# Side-chain replacements in a minibinder against an Enterobacterales phosphatase

The target was serine/threonine-specific protein phosphatase 1 from Enterobacterales, or possibly one domain of it. Its site combined a helical patch of charged and nonpolar side chains with neighbouring loops that offered an aromatic ring and exposed backbone.

Target sequence: MDKPIPMTPIIYQRIDGAEYRHIYVVGDLHGCLSMLEEQLARVRFDAASDLLLSVGDLADRGPDCIGCLALIDEPWFICARGNHEQMAIDALNETNIERWLRNGGEWFYALEGEREVEARRLIHKTNQLPHVIEISTSQGIVVVAHADYTSDHYEFGKPLDGYQVIWNRDRVNNALAGRYQEISGAKAFYFGHTPVEHPQVFANQHYIDTGAVFGGYLTLQQIQ

Starting binder, a helical protein of 63 residues: SLLEILLELVKFVIESIKKGKIDLKTLRKLYKIIHKEPKKLSFKEQVKFYDKKEEIYDSIKKK

All structures and outcomes described here came from prediction, and no affinity was measured. Each trial altered the parent, meaning the best design up to that point, and was compared with it.

## The helical patch and the loops beside it

Trial 1 made the replacement R28→I in binder helix 2, where the arginine had rested against target L101 and Y109. As a result, predicted affinity was gained, and the variant became the parent. The isoleucine kept both neighbours, and binder Y50 picked up a contact with target N103. A compact nonpolar side chain probably suited the leucine and aromatic ring better than a long, charged one.

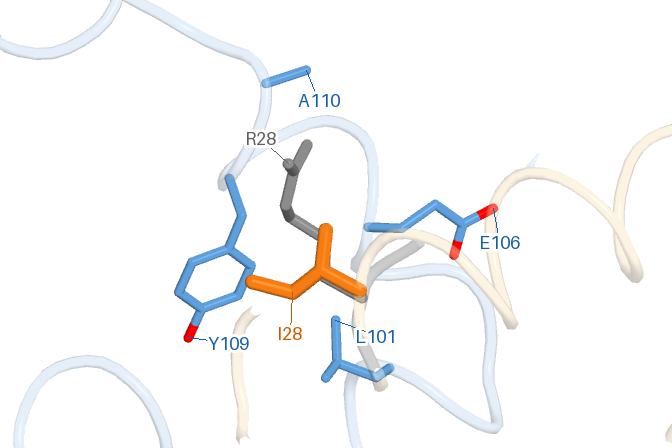
R28→I beside target L101, E106 and Y109, with the old side chain in gray, the new one in orange and target residues in blue. Throughout, dashed lines are the polar contacts of just the one model drawn; some don't hold up in repeat predictions, and the text doesn't count them.

Trial 2 introduced Q46→L in binder helix 3. The glutamine had lain against target F214 and hydrogen-bonded to its backbone. Under this replacement, modelled affinity went down, and the parent was kept. Leucine still touched F214 but could not form the hydrogen bond, the likely cause of the decline.

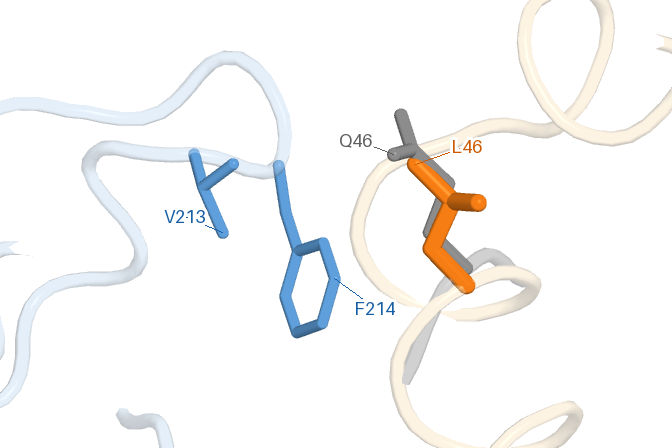
Q46→L beside target V213 and F214.

Trial 3 combined K32→A, H35→N and K53→A. Binder K32 had touched target E106, H35 had hydrogen-bonded to E106, and both H35 and K53 had bonded to the backbone of target R102. The combination was a predicted winner for binding and was carried forward. The new asparagine bonded to target E106 and the L101 backbone, while binder A32 only grazed E106 and A53 stayed against R102. Removing two flexible, positive side chains near an arginine-rich surface may have helped, although no single replacement could be credited.

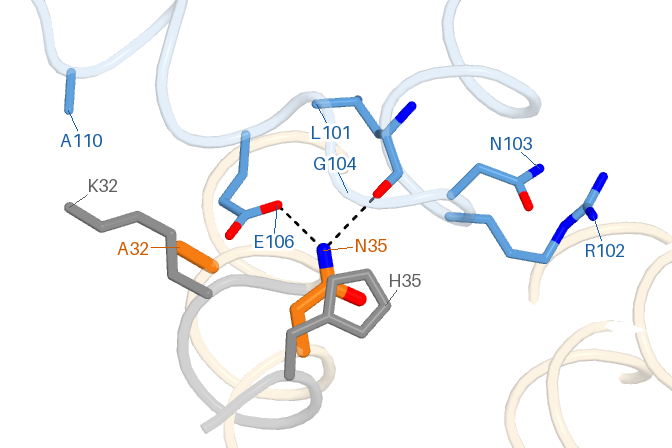
H35→N and K32→A near target L101, R102 and E106.

Trial 4 paired N35→L with F43→Y. Binder N35 had bonded to target L101 and E106, and binder F43 had nestled among target P195, T210, G211, F214 and G216. The prediction marked this as probably a neutral change, so the parent stood. Leucine exchanged the asparagine's bonds for contact with target R102. Tyrosine kept the ring's neighbours and added bonds to the backbone of target V196, T210 and G211. A loss and a gain may have cancelled, or both may have mattered little.

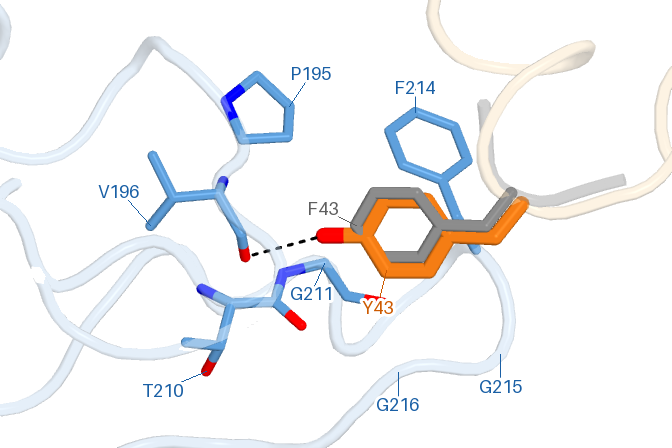
F43→Y among target P195, V196, T210, G211 and F214.

Trial 5 comprised Y31→M, Q46→M and Y50→F. Binder Y31 had bonded to target E98 while lying against L101 and R102, binder Q46 had bonded to the target F214 backbone, and binder Y50 had touched target R61 and F214. A large amount of computed affinity was lost, and the variant was dropped. Both hydrogen bonds disappeared, and binder F43 lost contact with target F214 and G216, although the new phenylalanine kept the old tyrosine's neighbours. The missing bond at position 46 echoed trial 2, but its share of the decline was not isolated.

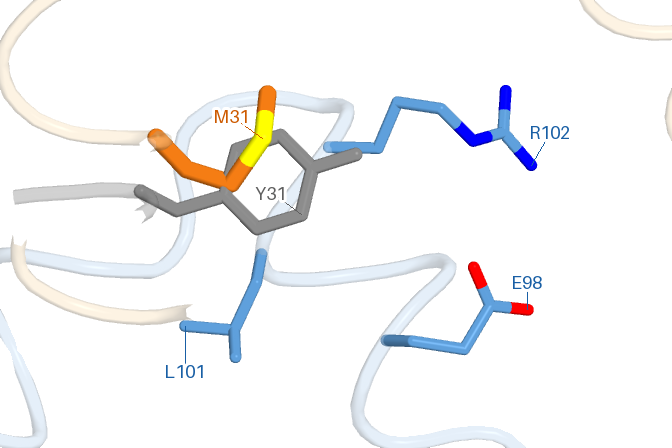
Y31→M beside target E98, L101 and R102.

## The surface around target L101 and R102

Trial 6 introduced I28→V, N35→H and E54→G. Binder I28 had touched target L101 and Y109, and binder N35 had bonded to L101 and E106. Binder E54 had formed salt bridges with target R99 and R102, bonded to N103 and touched W167. Expected affinity held steady, and the parent was retained. Valine kept the nonpolar contacts and histidine bonded to target E106 and the R102 backbone, while glycine gave up nearly all of the glutamate's interactions. The contacts did not explain why that loss was tolerated.

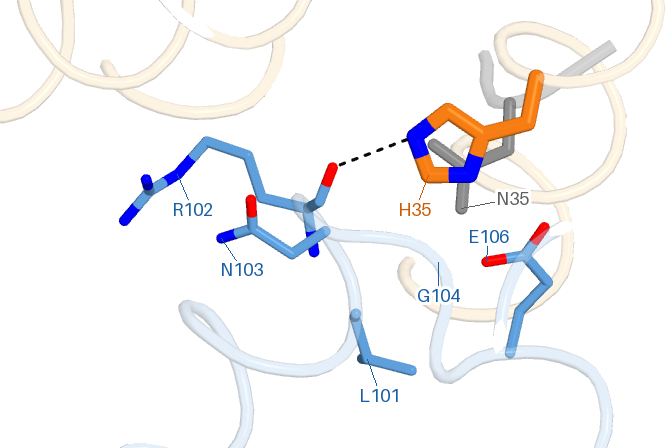
N35→H near target L101, R102 and E106.

Trial 7 combined I14→T, I28→F and E54→D. Binder I14, in helix 1, had touched target R102, I28 had met target L101 and Y109, and E54 had bridged target R99 and R102. This set was a predicted loser for binding and was not kept. Threonine only brushed target E98, and phenylalanine retained both neighbours. The shorter aspartate held target R102 and N103 but no longer reached R99 or W167. Since trial 6 had tolerated glycine at position 54, the polar threonine or the bulky phenylalanine may have mattered more.

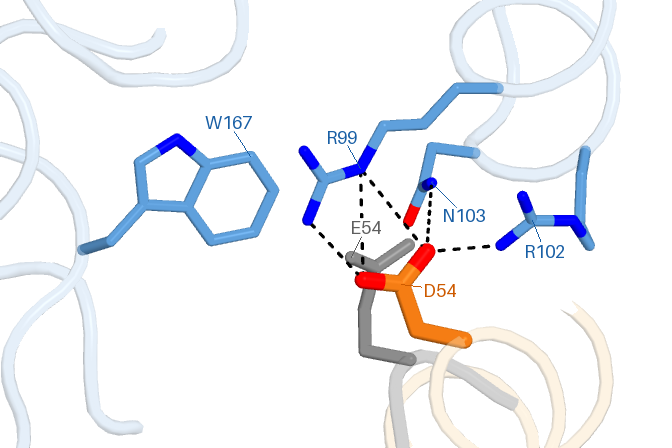
E54→D among target R99, R102, N103 and W167.

Trial 8 tested L27→I alone, at a helix 2 position that had leaned on target E98 and L101. The change was computed to be probably neutral and was not adopted. Isoleucine made only marginal contact with either residue, suggesting that close packing here contributed little.

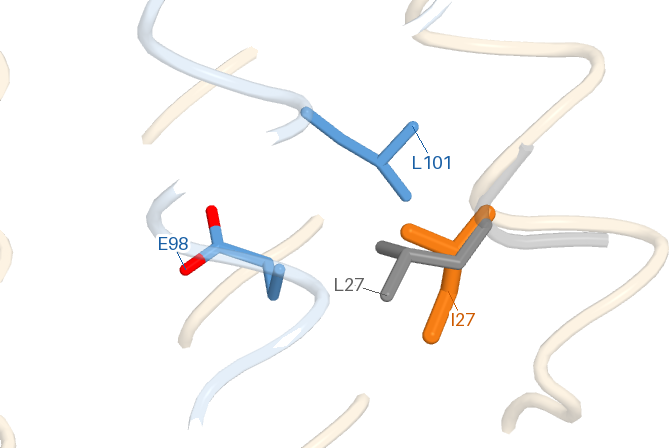
L27→I beside target E98 and L101.

Trial 9 paired N35→G with D58→E. The asparagine had bonded to target L101 and E106, whereas the aspartate, in helix 3, had scarcely reached target R99. Predicted affinity was neither gained nor lost, leaving the parent in place. Glycine forfeited both bonds and binder I28 lost contact with target L101, but the longer glutamate formed a salt bridge with R99. These effects may have offset each other.

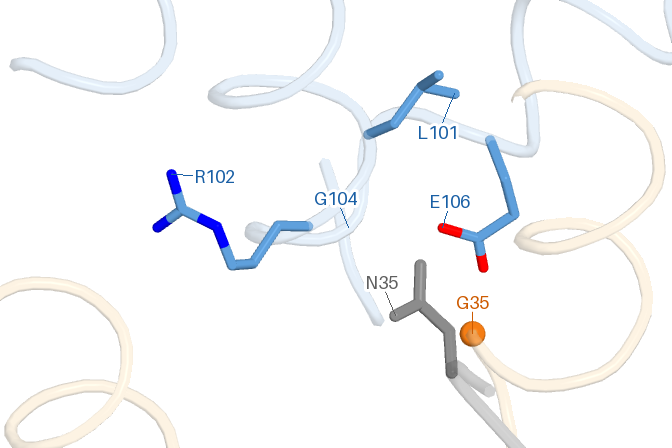
N35→G near target L101, R102, G104 and E106.

## The loop carrying target F214

Trial 10 introduced F43→S and Q46→Y. The phenylalanine had sat among target P195, T210, G211, F214 and G216, and the glutamine had bonded to the F214 backbone. Modelled affinity went down sharply, and the parent was kept. The variant could not be placed reliably on the target, so its contacts were unknown. Removing both the ring at position 43 and the amide at position 46 plausibly left the binder without a hold on this loop.

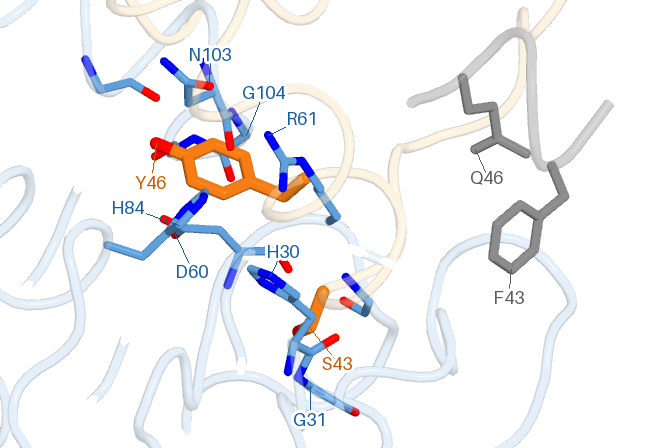
F43→S and Q46→Y, with the variant laid onto the parent's pose and target residues including D60, R61, W100 and N103 drawn.

Trial 11 combined I28→F, at the contact with target L101 and Y109, and Q46→R, at the bond to the target F214 backbone. The pair was a heavy loser in predicted binding and was discarded. Again, no dependable bound arrangement emerged. Both positions had been altered in earlier unfavourable variants, so either replacement could have contributed.

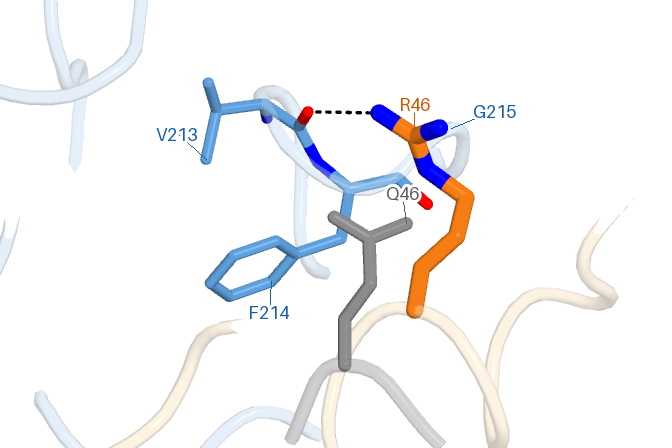
Q46→R beside target V213, F214 and G215.

## The target arginines and the surrounding contacts

Trial 12 joined L27→I with Y57→A. The leucine had touched target E98 and L101, and the tyrosine, in helix 3, had bonded to target N96 and lain against R99 and R102. The prediction indicated a probably better binder, which became the parent. Both new side chains made only faint contact, and binder K61 now lay near the like-charged target R102. Because L27→I alone had been neutral, Y57→A was the likely source of the gain, though the contacts did not explain it.

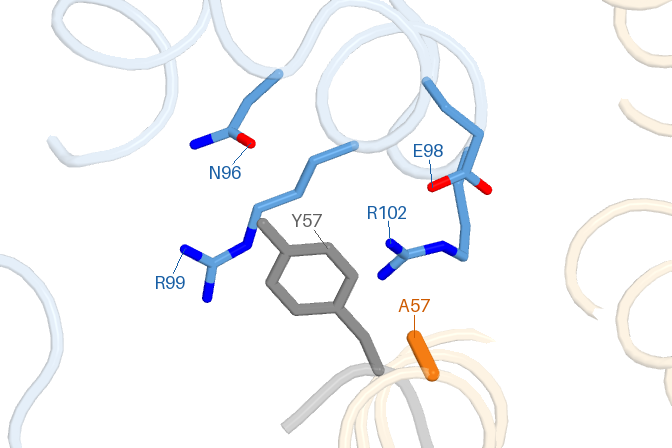
Y57→A near target N96, R99 and R102.

Trial 13 made the replacements Y31→R and Y50→R. Binder Y31 had bonded to target E98 and touched L101 and R102, while binder Y50 had contacted target R61, N103 and F214. Much of the expected affinity was lost, and the parent stood. Binder R31 traded the E98 bond for one to the target R102 backbone. Binder R50 left the tyrosine's neighbours, touching target P195 and approaching target R169. Repulsion from R169 and the removal of two aromatic rings were both plausible causes.

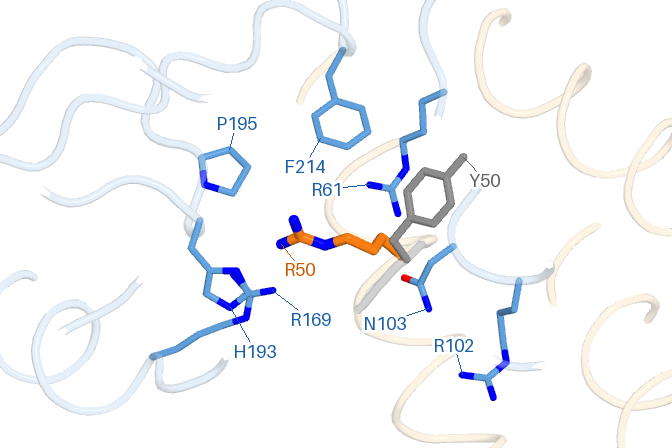
Y50→R among target R61, R169, P195 and F214.

Trial 14 comprised Y50→D, A53→T and A57→T. The tyrosine had lain against target R61, N103 and F214; binder A53 had touched target R102, which binder A57 had only skimmed. Computed affinity went down, and the variant was set aside. The aspartate formed salt bridges with target R61 and R169, and both threonines bonded to R102. However, the ring's packing was gone, as was a salt bridge between binder K44 and target E197. The added polar contacts apparently did not repay these losses, perhaps because polar groups must shed water to form them.

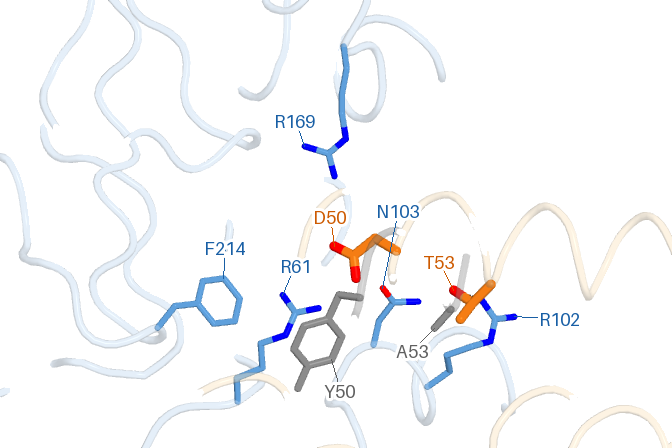
Y50→D and A53→T near target R61, R102, R169 and F214.

Trial 15 paired Q46→H with A53→D. The glutamine had bonded to the target F214 backbone, and the alanine had rested on target R102. The pair was predicted to be a loser for binding by a wide margin and was not retained. No trustworthy pose was obtained. The result matched the other variants lacking binder Q46, although the aspartate could also have been responsible.

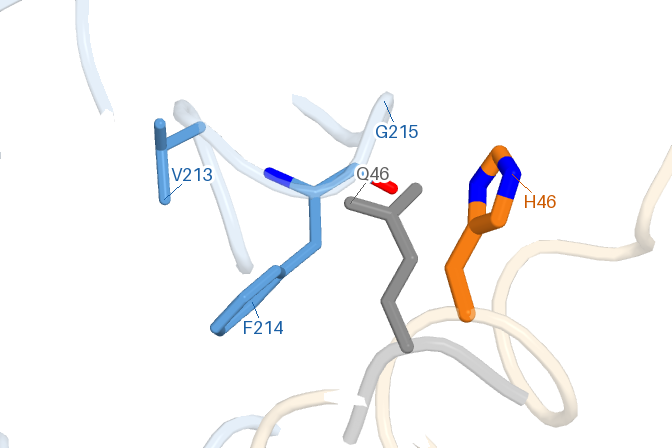
Q46→H beside target V213, F214 and G215.

Trial 16 introduced I14→L and K44→N. The isoleucine had touched target R102, and the lysine had formed a salt bridge with target E197. This was modelled as probably a neutral change, and the parent remained. Leucine shifted onto target E98, asparagine hydrogen-bonded to E197, and binder K61 no longer sat close to R102. Each position kept a partner, which may explain the even result.

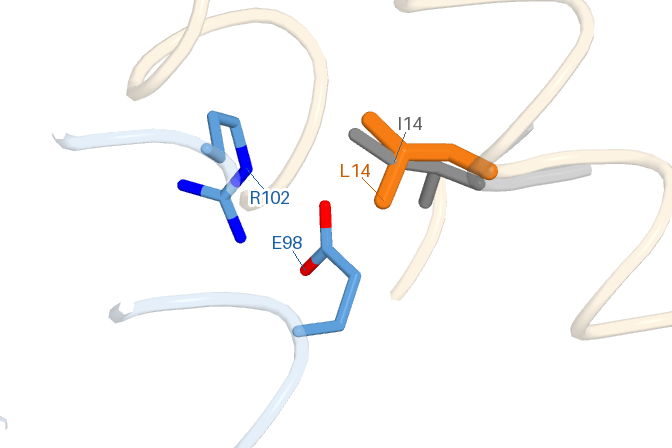
I14→L beside target E98 and R102.

## The whole interface

The best design came from trial 12 and carried L27→I, R28→I, K32→A, H35→N, K53→A and Y57→A. Its interface was modelled with confidence, and its predicted binding was far better than that of the starting design.

Final sequence: SLLEILLELVKFVIESIKKGKIDLKTIIKLYAIINKEPKKLSFKEQVKFYDKAEEIADSIKKK

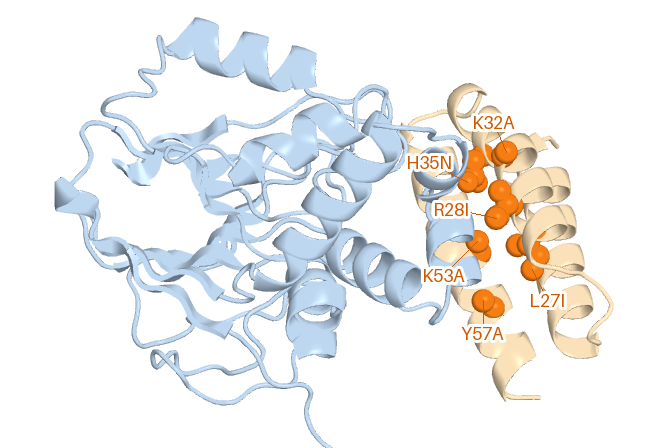
The final complex, with the target in pale blue, the binder in pale orange and side chains that differ from the start as orange spheres.

The predictions most clearly favoured glutamine at binder position 46, bonded to the backbone of target F214. Every variant without it fared worse, including one with no other change. They also favoured aromatic side chains at three binder positions: 43 against the target loops, 31 against target E98, L101 and R102, and 50 against target R61 and F214. That evidence came only from combined replacements.

At binder position 28, a compact nonpolar residue was preferred against target L101 and Y109. Alanine was favoured at position 57, as was the group of alanines at 32 and 53 with asparagine at 35. Binder D51 and E54 paired with target arginines, although the first was never varied and the second was dispensable in one combination. Positions 27 and 35 appeared tolerant. The predictions argued against replacing binder Q46, removing the rings at 31 and 43, or exchanging Y50 for a residue of either charge, even one that made new salt bridges.